User: The target is an HTH marR-type domain-containing protein from Saccharospirillum: MHEHRIGYLIKGVQQAIRHRMDDELRHLNLSTSQYAALSALERSDRLSNAEMARACFVTPQTMQQLVKGLEREDWIERCPHPEHGRIIQTRLTASGRAVLDQAHRLVDAIEEAMVEGLSEQERDRLATDLKRCQSNLGHHRSV

The starting minibinder is: GESLPETHERVADEAYPELDKWLRRIDAVDADGGLGGEEKARRRNALLAEMHPYEDDMIFIAIMLMRAMR

Backbone model:
């Protein structure tokens, strides 16, 4: 039981991924918050500040500050909404797409390092077991 | 008191159940056909403000969700 406190192990892995992500992205002069915002723009060609804030689970004020920094780095650019001229949308520049691609590769490497030494079957089992744990806790929300 | 690992485990349990509940509230606002766009935005912003103290955790979760969809 002590050696298999599953909740503790899950928390430890989550914290390790987050720490490694922060460290690796810093090498690109990119914060975790900036990576989130660029990722949202990759998924949707154009977003308003309000839409970006919702996608990243932050307040509009926090997103406004992030957008200023991203624009200063030339990673995003403003574009007027084609049908609603008062709405300013944001999209990735070529430079922003390039840094985002590098960030994705770094995070991919972190995720691969996490499961190094596990066979494909062990990785599949790990994923299945974790999904079951989530289902056991999530399916009880009706109570 | 609590050891450091026990403190981290307790905080995680408290945050994750509330996140799922909170996400369902956001989804309910978005799905409400009786609300106009301005009212949806107002209610969404209020819900986001509730989670502001956990903003760094929320950013990490948003990243992991978006990556899962890649």
């Amino acid at each position: 039981m002590h050696e298999h406190r599953i909740g503790y192990l899950i928390k430890g892995v989550q914290q390790a991924i987050r720490h490694r992500m922060d460290d690796e992205l810093r090498h690109l002069n990119l914060s975790t918050s900036q990576y989130a915002a660029l990722s949202a723009l990759e998924r949707s060609d154009r977003l308003s500040n309000a839409e970006m804030a919702r996608a990243c689970f932050v307040t509009p004020q926090t997103m406004q500050q992030l957008v200023k920094g991203l624009e200063r780095e030339d990673w995003i650019e403003r574009c007027p909404h084609p049908e609603h001229g008062r709405i300013i949308q944001t999209r990735l520049t070529a430079s922003g797409r390039a840094v985002l691609d590098q960030a994705h590769r770094l995070v991919d490497a972190i995720e691969e390092a996490m499961v190094e030494g596990l066979s494909e079957q062990e990785r599949d089992r790990l994923a299945t077991d974790l999904k079951r744990c989530q289902s056991n806790l999530g399916h009880h929300r009706s109570v | 008191g609590e050891s450091l690992p026990e403190t981290h485990e307790r905080v995680a349990d408290e945050a994750y159940p509330e996140l799922d509940k909170w996400l369902r509230r956001i989804d309910a606002v978005d799905a409400d056909g009786g609300l106009g766009g301005e009212e949806k935005a107002r209610r969404r912003n209020a819900l986001l403000a509730e989670m502001h103290p956990y903003e760094d955790d929320m950013i990490f979760i948003a990243i992991m969700l978006m990556r899962a969809m890649r």

Where do they meet?

Expert: The binder's second helix lies across target helices bearing Arg18, Tyr35 and Asp108, and against the target's Phe57–Thr59 loop. Its first helix reaches target Arg5, Tyr8 and Lys11. All structures and outcomes here are computed, with no experimental check.

User: What do His8Gly, Ala12Glu and Leu48Phe do?

Expert: The candidate scores about level with the start, which remains the running best. The first two mutations give up target Lys11, while Phe48 trades target Phe57 for neighboring residues in a shifted pose.

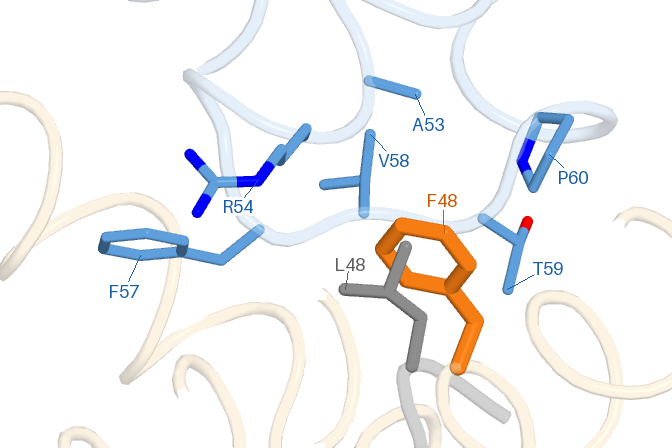
Leu48Phe near target Arg54 and Phe57–Pro60, with the old side chain gray, the new one orange and target residues blue. Here and below, any dashes link polar atoms that lie close in one sampled model; the text follows the consensus of the predictions, so the two can differ.

User: And Arg67Asp with Arg70Leu?

Expert: They come out far behind in the prediction. Binder Arg67 normally forms salt bridges with target Asp108 and Glu111, and Arg70 rests on target His104. The new pose is uncertain, but those acids would plausibly repel aspartate.

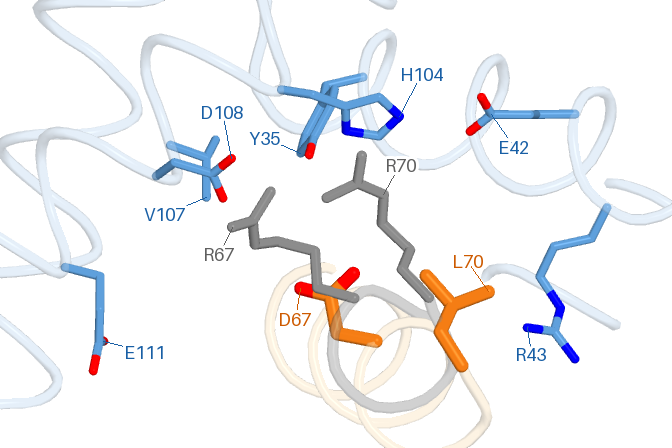
Arg67Asp and Arg70Leu near target Tyr35, His104, Asp108 and Glu111.

User: What about Leu23Met and Ala62Val?

Expert: The prediction hardly changes, so neither is kept. Met23 preserves contact with target Phe57, while Val62 loses it but retains target Cys56. The pose shifts, gaining some contacts and shedding others.

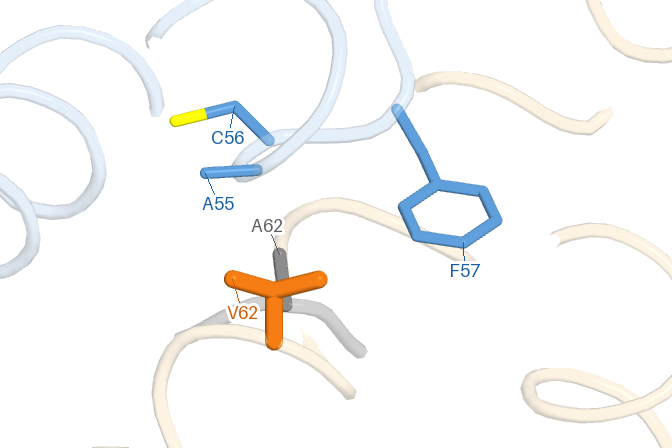
Ala62Val beside target Ala55, Cys56 and Phe57.

User: Trp22Ile and Ile63Trp?

Expert: The modelled interface deteriorates sharply, leaving no reliable pose. Binder Trp22 only grazes the target, but Ile63 nestles among target Met21, Thr32, Tyr35 and Ala36, where tryptophan may be too bulky.

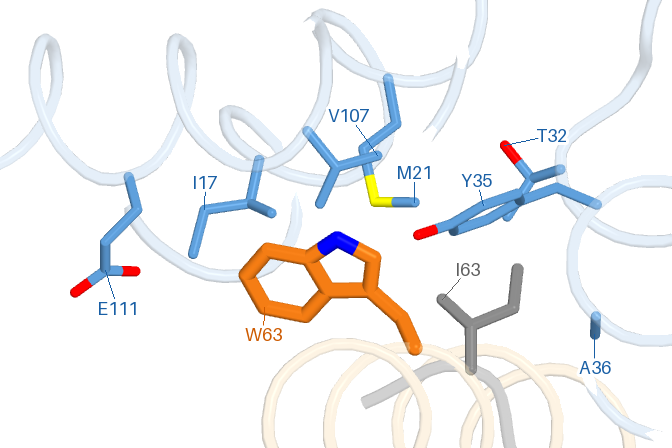
Ile63Trp among target Met21, Thr32, Tyr35 and Ala36.

User: How do Asp20Trp, Ala62Leu and Arg70Asn fare?

Expert: They score below the running best. Leucine might crowd target Cys56 and Phe57, and asparagine might lose target His104, but the binder's placement is too uncertain to tell.

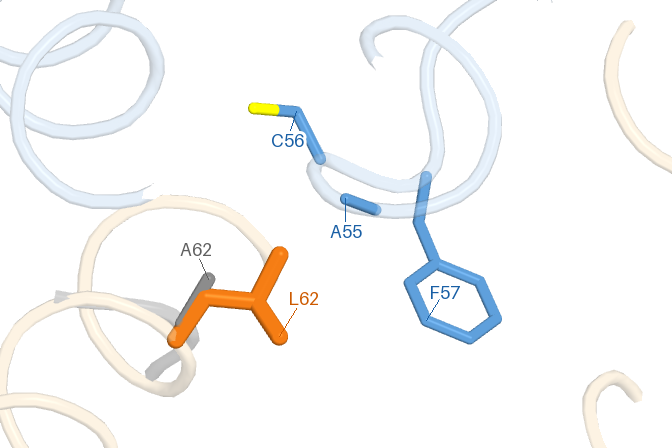
Ala62Leu beside target Ala55, Cys56 and Phe57.

User: Tyr16Gln, Pro17Ala and Met66Phe?

Expert: This candidate comes out far ahead in the prediction and becomes the running best. Phe66 keeps methionine's contacts with target Ser39, Ala40 and Arg43, and exchanges Ala36 for Ala55. The pose shifts, taking the first helix off target Tyr8 and Lys11: binder Gln16, Ala15 and Leu19 now meet target Arg54, Phe57 and Val58, respectively. Ala17 makes no lasting contact, though removing proline may regularize the helix. No mutation can be credited alone.

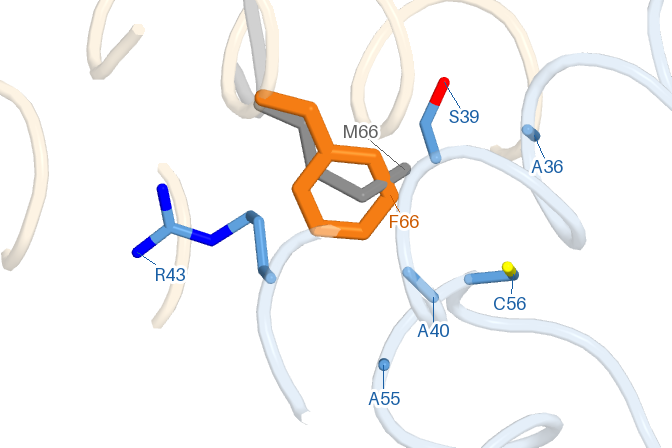
Met66Phe near target Ser39, Ala40, Arg43 and Ala55.

User: From there, Arg10His, Glu55Lys and Phe60Tyr?

Expert: They are computed to be strongly unfavorable, with no dependable pose. In the running best, Arg10 touches target His139, Phe60 covers target Gln14, Ile17 and Arg18, and Glu55 hydrogen-bonds to target Thr59 and Thr62. Lysine's side chain cannot accept hydrogen bonds, which may contribute.

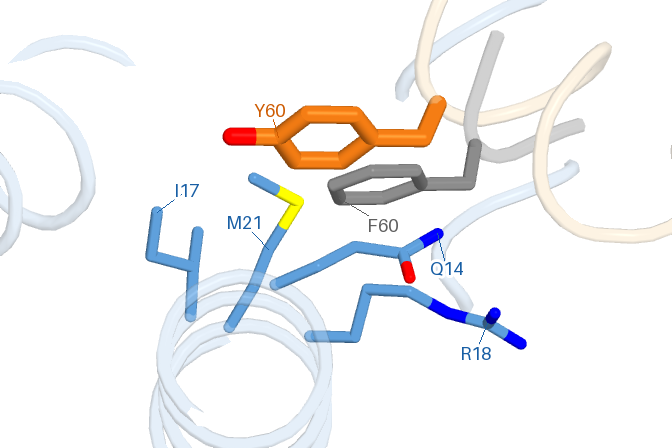
Phe60Tyr beside target Gln14, Ile17, Arg18 and Met21.

User: Arg24Ala, Arg25Gln and Glu50Pro?

Expert: The modelled interface improves, and all three carry forward. None of these positions steadily touches the target before or after, so any effect is presumably indirect. Elsewhere, binder His8 gains a hydrogen bond to the target's Ala55 backbone and contact with its Phe57, which binder Leu19 releases.

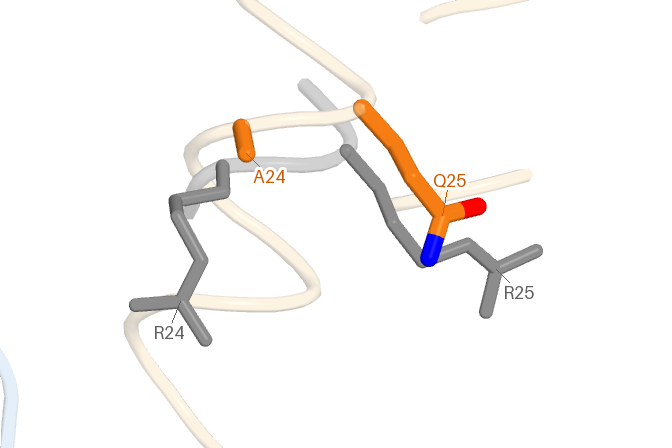
Arg24Ala and Arg25Gln, with the old binder overlaid on the new pose and no target residue close enough to draw.

User: What happens with Arg10Gln, Leu23Phe and Ile59Met?

Expert: They are predicted to diminish binding greatly. Binder Arg10 and Leu23 only skim the target, whereas Ile59 sits against target Ser33, Ala36 and Val58. Its branched shape may matter, though there is no trustworthy new pose to inspect.

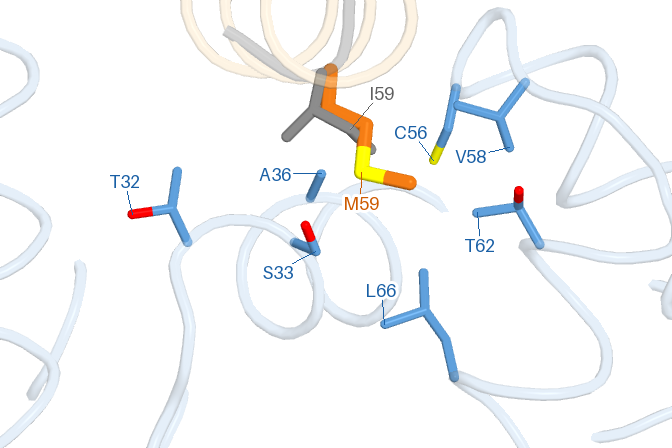
Ile59Met among target Thr32, Ser33, Ala36 and Val58.

User: Leu23Ala, Phe66Leu and Arg67Phe?

Expert: This candidate scores far below the running best, and its placement is unresolved. Leu66 offers less surface to the target patch around Ala40, and Phe67 cannot reproduce arginine's salt bridges or its hydrogen bond to target Tyr35. Either could be costly.

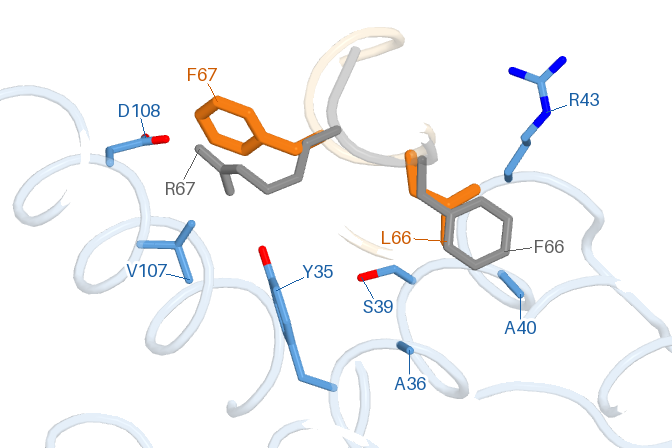
Phe66Leu and Arg67Phe near target Tyr35, Ala40, Arg43 and Asp108.

User: Ala28Val and Pro53Ala?

Expert: The pair is predicted to boost binding and joins the running best. Neither position has a steady target partner, old or new. Binder Leu23 gains target Thr59, while binder Ile61 loses target Phe57. These contacts explain little; replacing proline may steady the second helix.

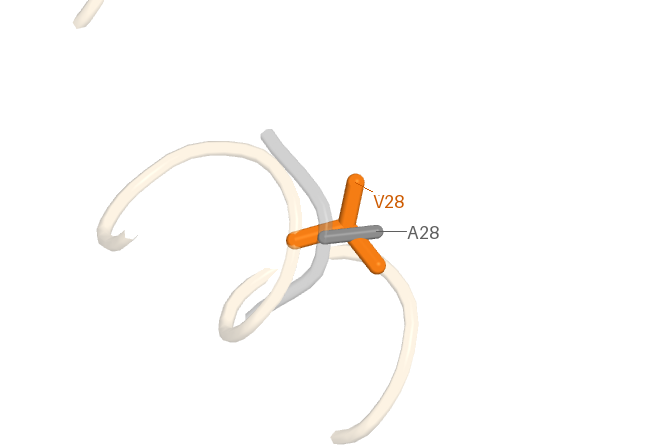
Ala28Val, with no target residue near enough to show.

User: How about Gln16Trp, Leu19Ser and Phe60Trp?

Expert: They come out behind in the prediction. Trp60 adds target Met21, but Trp16 loses the hydrogen bond to target Arg54, and Ser19 gives up most of leucine's packing against target Val58 and Thr59. The first helix's losses may outweigh the gain.

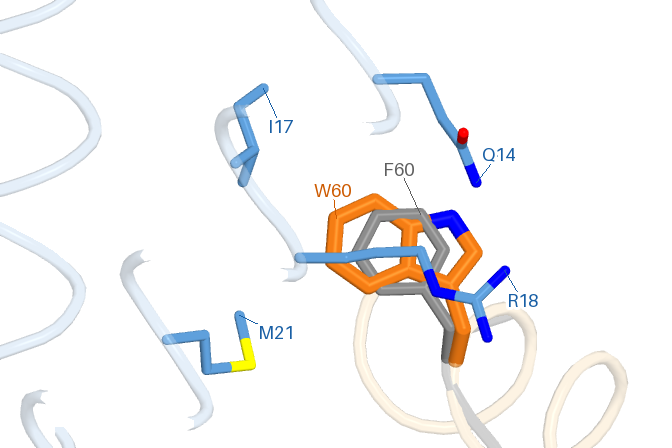
Phe60Trp beside target Gln14, Ile17, Arg18 and Met21.

User: Leu19Arg, Asp56Val and Leu65Tyr?

Expert: The modelled interface deteriorates. Arg19 hydrogen-bonds to the target loop's backbone, and binder positions 56 and 65 keep their partners. However, Gln16 loses its bond to target Arg54, and Leu23 and Met51 leave target Thr59, suggesting that the new bonds come at their neighbors' expense.

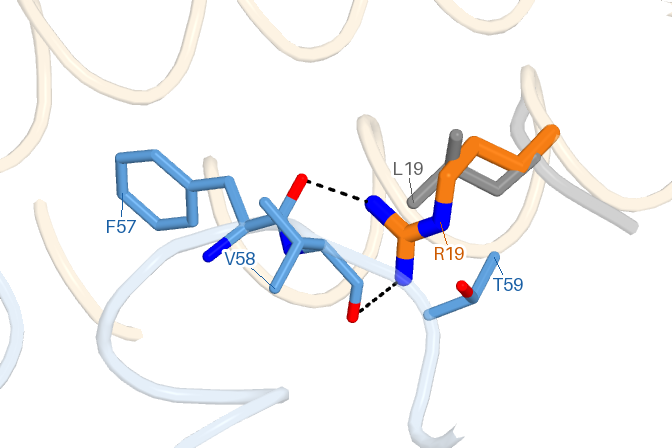
Leu19Arg beside target Phe57, Val58 and Thr59.

User: Glu55Phe, Ile61Val and Ile63Thr?

Expert: Together they are computed to be highly unfavorable. Phe55 touches the target loop without glutamate's hydrogen bonds, Val61 moves from target Val143 to Phe57, and Thr63 retains only target Tyr35. Both lost polar pairing and thinner hydrophobic packing are likely costs.

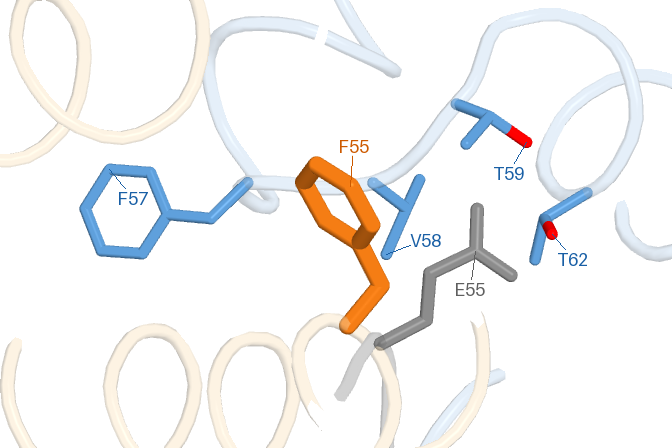
Glu55Phe near target Phe57, Val58, Thr59 and Thr62.

User: And Leu19Ile, Glu55Lys and Phe66Met?

Expert: They fall far behind in the prediction. Ile19 loses target Val58, and Met66 trades target Ala55 for Ala36. Lys55 still bonds to target Thr62 but no longer to Thr59, again suggesting that this loop prefers a hydrogen-bond acceptor.

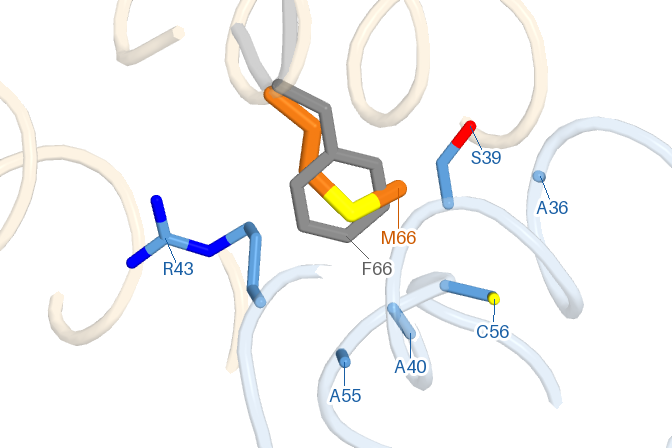
Phe66Met near target Ala36, Ser39, Arg43 and Ala55.

User: Glu9Asn, Ala12Lys and Phe60Met?

Expert: The computed result is about even, and the running best stands. Binder Asn9, Asp13 and Gln16 lack the previous polar links to target Arg54. Lys12 adds target Ala55, perhaps compensating, while Met60 exchanges target Gln14 and Ile17 for Met21.

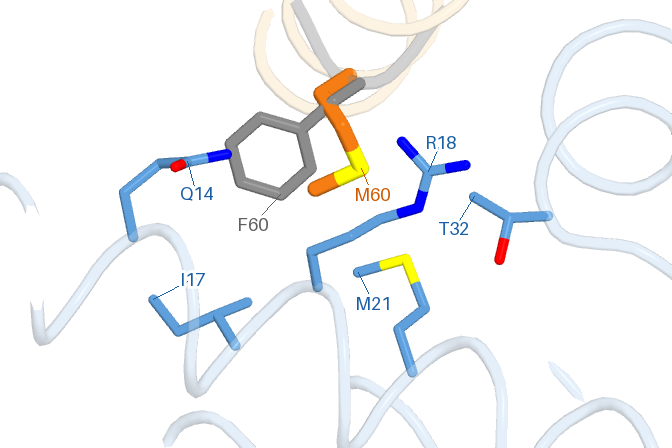
Phe60Met near target Gln14, Ile17, Arg18 and Met21.

User: Val11Leu and Phe60Ser?

Expert: They score about the same as the running best and are not adopted. Leu11 keeps target Phe57, and Ser60 replaces aromatic packing with a hydrogen bond to target Arg18. Binder Asp56 takes over Asp57's salt bridge to that arginine, and binder Met64 reaches target Met21, so the ring appears replaceable.

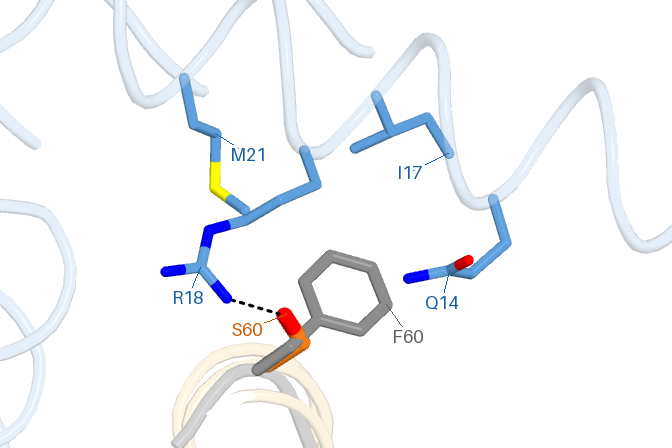
Phe60Ser beside target Gln14, Ile17, Arg18 and Met21.

User: Which design is best overall?

Expert: The one carrying Tyr16Gln, Pro17Ala, Arg24Ala, Arg25Gln, Ala28Val, Glu50Pro, Pro53Ala and Met66Phe scores far above the start, with a confidently predicted interface: GESLPETHERVADEAQAELDKWLAQIDVVDADGGLGGEEKARRRNALLAPMHAYEDDMIFIAIMLFRAMR

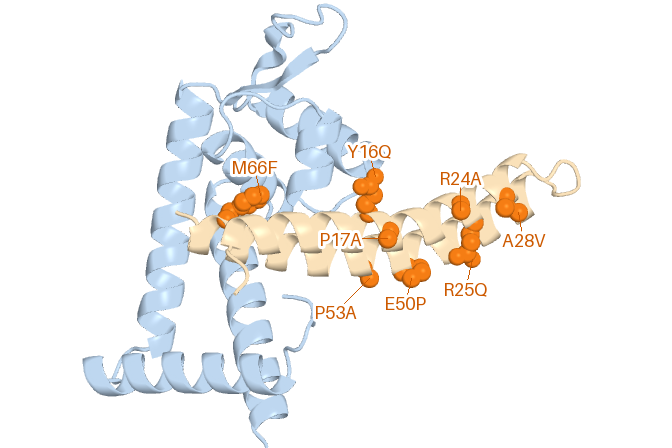
The final complex, with the target pale blue, the binder pale orange and side chains that differ from the start as orange spheres.

User: What does this target want from a binder?

Expert: The predictions favor a hydrophobic second-helix face, with branched Ile59 and Ile63 around target Ala36, aromatic Phe66 against target Ala40 and Arg43, and a small residue at 62 beside target Cys56. Polar anchors flank it: binder Glu55 bonds to target Thr59 and Thr62, and binder Arg67 pairs with target Asp108 and Glu111.

On the first helix, they favor nonpolar Val11, Ala15 and Leu19 along the target's Phe57 loop, with Glu9, Asp13 and Gln16 facing target Arg54, although those polar links appear exchangeable. Binder position 60 also allows variety, including methionine and serine.

Since mutations come in groups, individual preferences remain inferences. With that limit, the predictions favor alanine over proline at binder positions 17 and 53, and argue against replacing Glu55 or Arg67, making position 19 polar, or greatly changing the size of Ile63.